# Designing a minibinder for human Cadherin-11

The target is a cadherin domain of human Cadherin-11.

Target sequence: LAPSYIHEVQENAAAGTVVGRVHAKDPDAANSPIRYSIDRHTDLDRFFTINPEDGFIKTTKPLDREETAWLNITVFAAEIHNRHQEAKVPVAIRVLDVNDNAP

Starting binder: SELMRLLERLAREEYNLTILSVEIEEGIDSNGERVAVAEGIFRDKDGTLWRDYFYFYYDEEKGRWVEDKAYGYYELVQ

The two are predicted to dock like this:
């Protein structure tokens, strides 16, 4: 199965901010392209979207650390030609306080 | 239809979405299995509009359509 991911995003970052990427590639080159999706139940507020072809996760709206410091979503990585083959990838996203990023 | 009723239940009960418009197409996937896709405009609990794609397959053992959660996709409507 694909490894777990931990990413960070600044609170109040604009919509469309890249959070990170999920990468689930078969080194055998079995010619089974991978489609990425977010399990809707793990992000009911729709804070994130994922590009189905490259696995980049982006925000959809600013996040408020006062409401949540951590978000835990599940990403599916599924073979396009075999919908019975998918991996569940846990992704943890930490929402950083604005002051936590002071140089 | 069964697919429309399933979609309406999922939107209302599982995902807290309001369906504004939707079209459903049925087909056969590359493995010969019955599948369907619903594409439409949905509104979430905060009033945001989304273009959503819901995917389904027909489960022969259960005799009914089932959501294929691993393929779902949504994006903001501008």
């Amino acid at each position: 199965l694909a490894p777990s991911y931990i990413h960070e995003v600044q609170e109040n970052a604009a919509a469309g901010t890249v959070v990170g990427r999920v990468h689930a590639k078969d080194p055998d080159a079995a010619n089974s392209p991978i489609r990425y999706s977010i399990d809707r139940h793990t992000d009911l507020d729709r804070f994130f979207t994922i590009n189905p072809e490259d696995g980049f996760i982006k925000t959809t709206k600013p996040l408020d650390r006062e409401e949540t410091a951590w978000l835990n979503i599940t990403v599916f990585a599924a073979e396009i030609h075999n919908r019975h083959q998918e991996a569940k990838v846990p992704v943890a996203i930490r929402v950083l306080d604005v002051n936590d990023n002071a140089p | 239809s069964e697919l429309m009723r399933l979609l309406e239940r999922l939107a209302r009960e599982e995902y807290n979405l309001t369906i504004l418009s939707v079209e459903i197409e049925e087909g056969i996937d590359s493995n010969g299995e019955r599948v369907a896709v619903a594409e439409g405009i949905f509104r979430d609990k905060d009033g945001t509009l989304w273009r959503d794609y819901f995917y389904f397959y027909y489960d022969e053992e259960k005799g009914r359509w089932v959501e294929d959660k691993a393929y779902g996709y949504y994006e903001l409507v501008q």

All structures and binding outcomes here are computed predictions, not experimental measurements.

## Trial 1

What does Glu33Leu + Tyr55Leu + Tyr57Phe + Tyr74Phe do to the starting binder? Its Glu33 bonds with target Arg83 and His84, Tyr55 grazes target Arg35, Tyr57 meets Arg83, and Tyr74 lies against target Arg40, Arg46 and Thr49.

The set is predicted to impair binding. Phe74 keeps its neighbors, but the other three largely disengage, and losing Glu33's salt bridge may contribute.

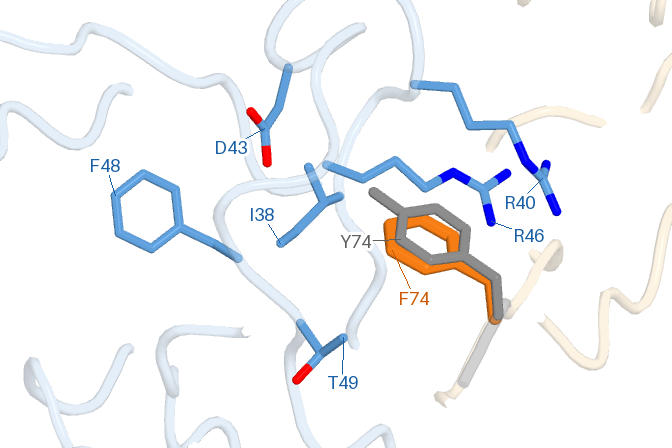
Tyr74Phe, old side chain gray and new orange, with target Arg40, Arg46 and Thr49 in blue. Throughout, dashed lines are the polar contacts of just the one model drawn; the text follows the consensus of the predictions, so the two can differ.

## Trial 2

Binder Trp50 rests on target Arg46 and Thr60, and Tyr73 on target Pro52. How does Trp50Asp + Tyr73Ile fare?

The calculation strongly disfavors it. No reliable binding arrangement emerges, perhaps because two broad aromatic surfaces disappear together.

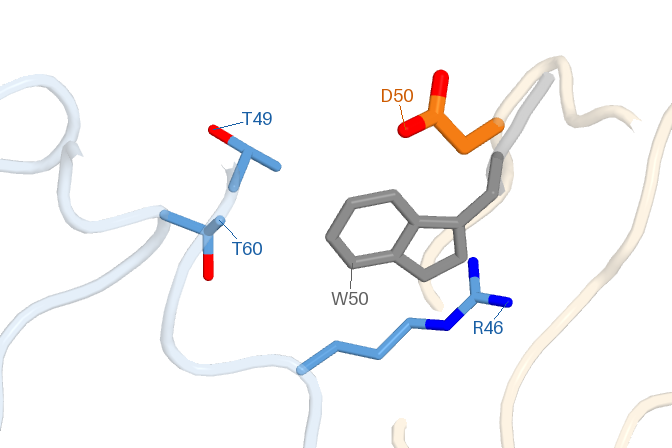
Trp50Asp, overlaid on the earlier pose, near target Arg46, Thr49 and Thr60.

## Trial 3

What about Tyr15Arg + Phe54Leu + Tyr57Gln + Tyr71Ile? Tyr15 and Phe54 contact target Arg40, while Tyr57 and Tyr71 contact target Arg83. Tyr71 also hydrogen-bonds to the target backbone at Glu79 and Ile80.

This is predicted to be severely damaging, and the binder's placement becomes uncertain. Flat rings suit arginine's planar tip, so removing four plausibly costs packing.

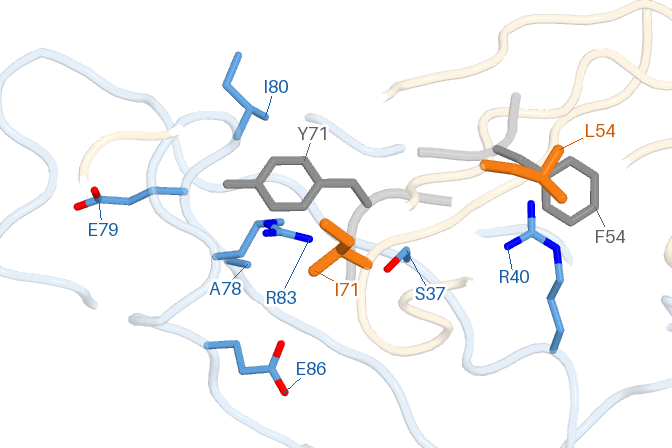
Tyr71Ile + Phe54Leu with target Arg40, Ala78 and Arg83.

## Trial 4

Ala70 sits against target Phe76 and Glu86, and Tyr71 against target Arg35, Ala78 and Arg83. What follows from Ala70Glu + Tyr71Trp?

The pair is predicted to destabilize the complex greatly. Glu70 brings its negative charge near Glu86, and Trp71 lacks tyrosine's hydrogen bonds to the target backbone. Either could be responsible.

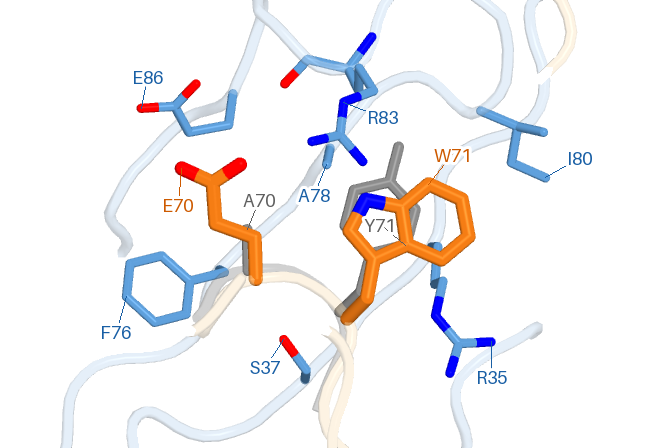
Tyr71Trp + Ala70Glu among target Arg35, Phe76, Ile80 and Glu86.

## Trial 5

Val35 only brushes target Arg83, and Tyr73 leans on target Pro52. What would you expect of Val35Glu + Tyr73Glu?

It is predicted to improve binding and becomes the current lead. Glu35 forms a salt bridge with Arg83 as binder Glu33 loses its own. Glu73 keeps Pro52 and pairs with target Arg35. Charge complementarity probably helps, though neither mutation is tested alone.

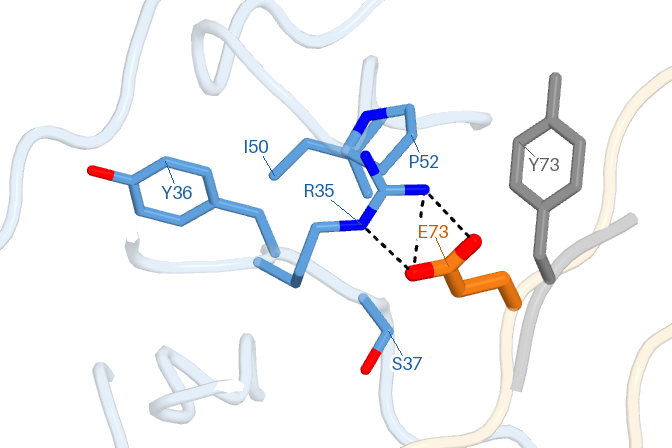
Tyr73Glu beside target Arg35 and Pro52.

## Trial 6

Where does Asp29Glu + Glu35His + Lys45Gln + Tyr55Trp take the current lead? Asp29 and Glu35 pair with target Arg83, Lys45 pairs with target Asp45, and Tyr55 has no consistent partner.

The result is superior by the score, and all four are carried forward. The salt bridges from positions 35 and 45 vanish, but Glu29 keeps its bridge and joins Trp55 in pressing against Arg83. That packing may outweigh the losses.

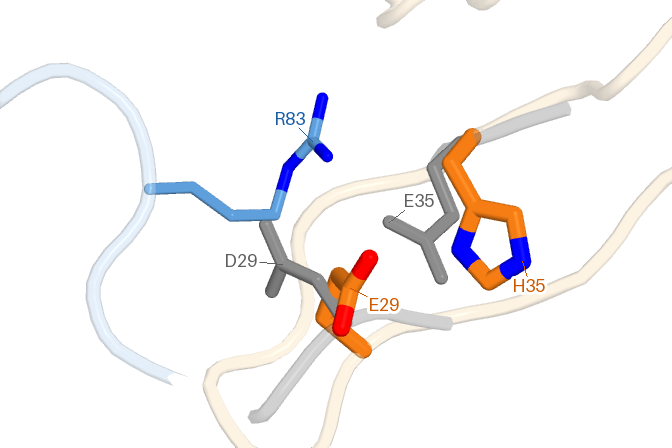
Asp29Glu + Glu35His around target Arg83.

## Trial 7

What happens with Tyr15Ser + Glu29Asp + Gly72Asn + Glu73Tyr? Tyr15 covers target Arg40 and His41, the glutamates pair with target Arg83 and Arg35, and Gly72 skims target Ser37, Ile38 and Arg40.

Predicted binding is sharply impaired. Ser15 hydrogen-bonds to Arg40, but Asn72 adds little. Losing both salt bridges and the Tyr15 ring is a likely cause.

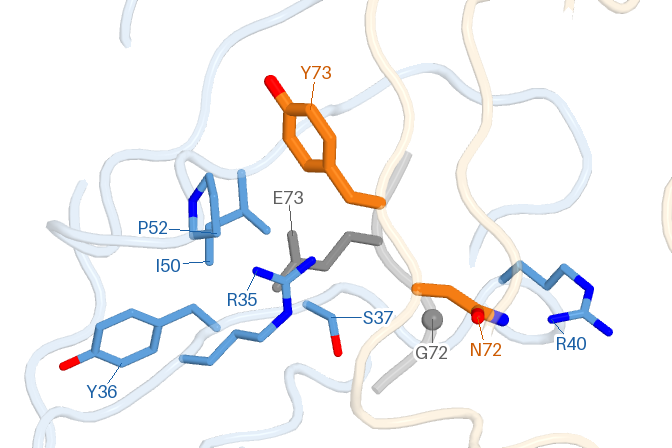
Glu73Tyr + Gly72Asn near target Arg35, Ser37, Arg40 and Pro52.

## Trial 8

Trp50 spans target Arg46, Thr49 and Thr60, while Glu73 engages target Arg35 and Pro52. How does Trp50Tyr + Glu73Tyr compare?

It is inferior by the score. Tyr50 bonds to the Arg46 backbone but loses Thr49, and neutral Tyr73 cannot form a salt bridge. This fits a preference for acid at 73, though the smaller ring at 50 may also matter.

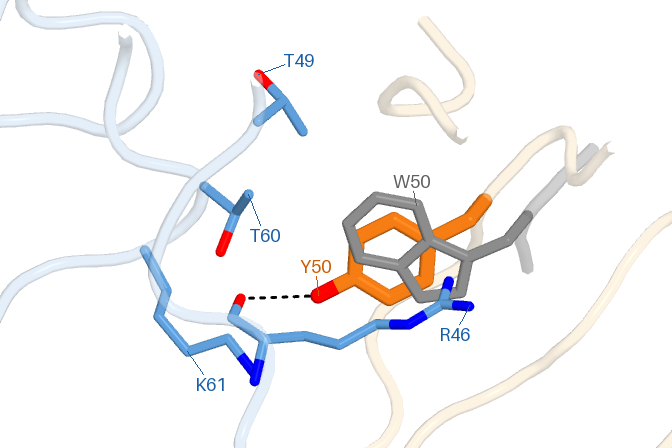
Trp50Tyr against target Arg46, Thr49 and Thr60.

## Trial 9

Binder Asp46 pairs with target Lys61, and Asp52 with target Arg40 and Arg46. What comes of Asp46Thr + Asp52Glu?

The calculation disfavors it. Glu52 keeps both bridges, whereas Thr46 scarcely reaches Lys61. The missing charge may be the cost, or the longer glutamate may disturb nearby packing.

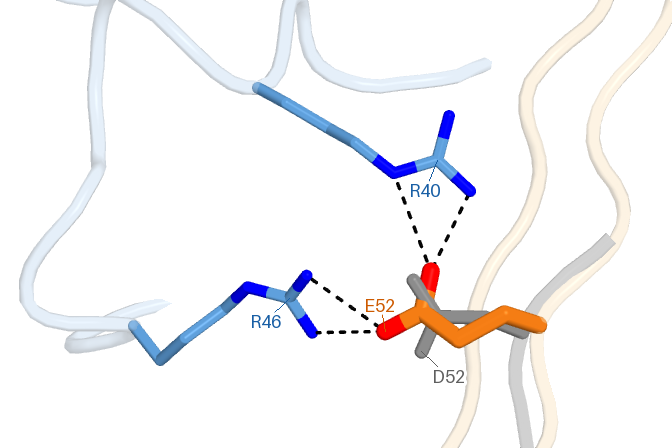
Asp52Glu with target Arg40 and Arg46.

## Trial 10

How does the binder's loop respond to Ala70Pro + Gly72Ala? Ala70's backbone hydrogen-bonds to target Ser37, which Gly72 lightly touches.

The mutations are predicted to be highly damaging. Pro70 and Ala72 make backbone bonds with target Arg40 and Ile38, while the Ser37 bond and binder Asp52's bridge to target Arg46 disappear. A stiffer loop may force the binder to sit differently.

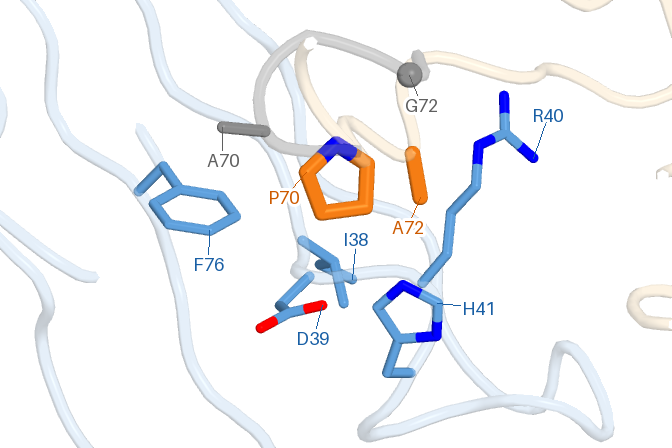
Ala70Pro + Gly72Ala, with the old binder overlaid on the new pose, near target Ile38, Arg40, His41 and Phe76.

## Trial 11

What of Leu17Glu + Asp68Trp + Gly72Glu + Tyr74Met? Leu17 and Tyr74 contact target Arg46, Asp68 pairs with target Arg83, and Gly72 grazes target Arg40.

This variant is far inferior by the score. With no dependable model of the complex, the cause remains unclear.

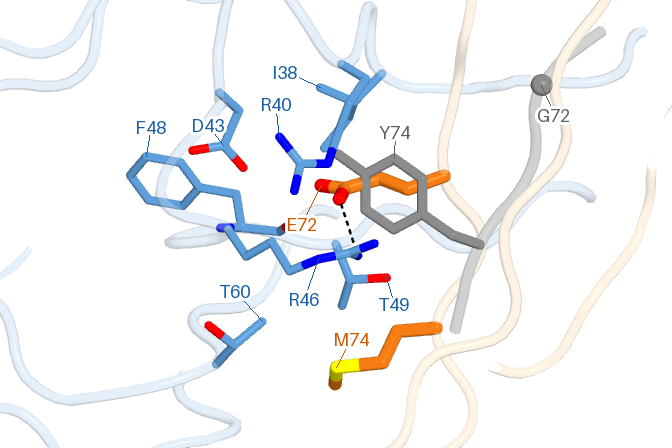
Tyr74Met + Gly72Glu near target Ile38, Arg40 and Arg46.

## Trial 12

Asp44 brushes target Arg46, Tyr53's backbone and Phe54's ring engage target Arg40, and Ala70 meets target Phe76 and Glu86. What does Asp44Glu + Tyr53Trp + Phe54Gln + Ala70Arg bring?

It is predicted to destabilize the complex severely. Arg70 pairs with Glu86 but approaches the target's positive Arg83, and Glu44 replaces binder Asp46 as the partner of target Lys61. Trp53 keeps the backbone bond, while Gln54 nearly leaves Arg40. Repulsion and lost packing are both plausible causes.

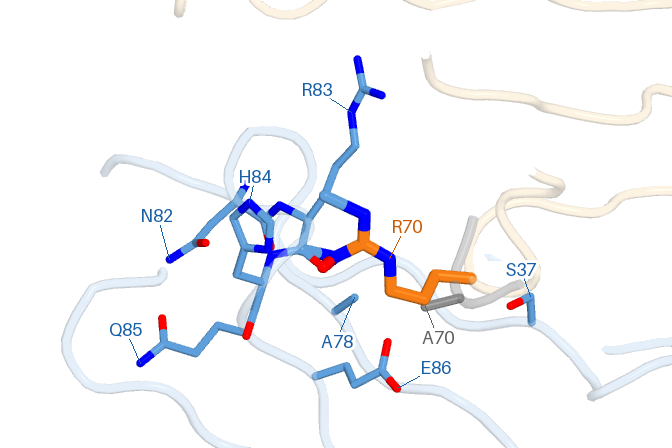
Ala70Arg among target Ser37, Arg83 and Glu86.

## Trial 13

Tyr15 lies on target Arg40 and His41, and Gly72 just reaches target Ile38 and Arg40. Which way does Tyr15Val + Gly72Asn go?

It is heavily disfavored by the calculation. Yet Val15 keeps both partners and adds target Leu44, and Asn72 hydrogen-bonds to Ile38 and Arg40. These contacts do not explain the result, although binder Glu73 and Leu76 lose packing elsewhere.

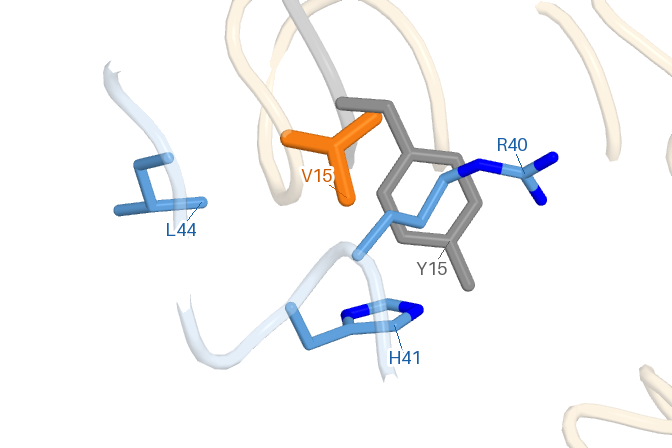
Tyr15Val with target Arg40, His41 and Leu44.

## Trial 14

What should Asp68Gln + Gly72Tyr do? Asp68 pairs with target Arg83 while sitting near target Glu86, and Gly72 makes only glancing contact.

The change is predicted to impair binding substantially. Gln68 trades its salt bridge for a hydrogen bond. Tyr72 reaches target Arg40 and Arg46, but binder Asp52 and Tyr53 lose their bonds to Arg40, suggesting that the ring crowds an established network.

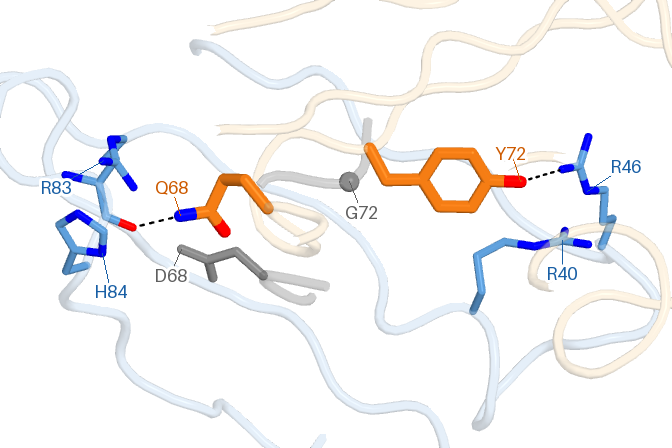
Gly72Tyr + Asp68Gln with target Arg40, Arg46 and Arg83.

## Trial 15

Tyr15 and Tyr74 both rest against target Arg40. How will Tyr15Glu + Tyr74Met turn out?

It is predicted to be very damaging, even though Glu15 forms salt bridges with target Arg40 and Arg46, and Met74 touches both. Binder Glu67 loses its Arg40 bridge. Perhaps these arginines already have enough acidic partners and gain more from rings.

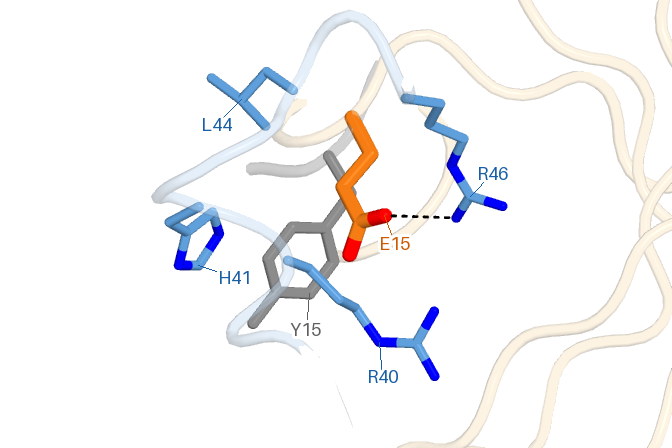
Tyr15Glu near target Arg40, His41, Leu44 and Arg46.

## Trial 16

Leu17 touches target Arg46, Asp46 pairs with target Lys61, and Asp52 and Glu67 share target Arg40. What results from Leu17Gln + Asp46Glu + Asp52Glu + Glu67Leu?

The calculation strongly disfavors the set and cannot place the binder reliably. Lengthening two acids and removing another may upset the spacing of the salt bridges.

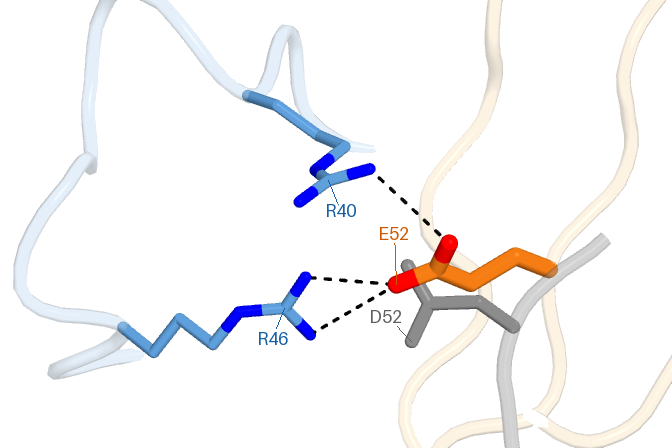
Asp52Glu beside target Arg40 and Arg46.

## What this target wants

The best design comes from trial 6 and is far superior to the start by the score. It carries Asp29Glu + Val35His + Lys45Gln + Tyr55Trp + Tyr73Glu.

Final binder: SELMRLLERLAREEYNLTILSVEIEEGIESNGERHAVAEGIFRDQDGTLWRDYFWFYYDEEKGRWVEDKAYGEYELVQ

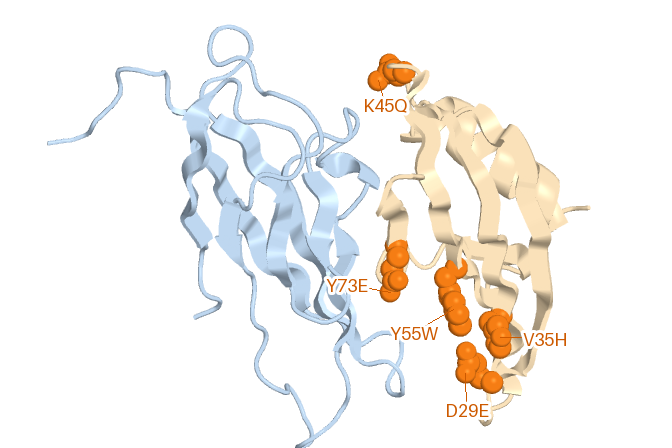
The final complex, target pale blue and binder pale orange, with side chains that differ from the start as orange spheres.

The predictions favor surrounding the target's arginines with both acids and aromatic rings. Around target Arg40 and Arg46, the binder supplies charge through Asp52 and Glu67, and packing through Tyr15, Leu17, Trp50, Phe54 and Tyr74. Target Arg83 receives a similar mix from binder Glu29, Glu33, Asp68, Trp55 and Tyr71. Binder Glu73 and Asp46 provide acids for target Arg35 and Lys61, respectively.

The predictions also favor keeping the binder's loop small at Ala70 and Gly72. They disfavor stripping rings from around Arg40, placing like charges together at position 70, and gaining contacts at the expense of established ones. Because every trial combines mutations, each preference at a single position remains an inference.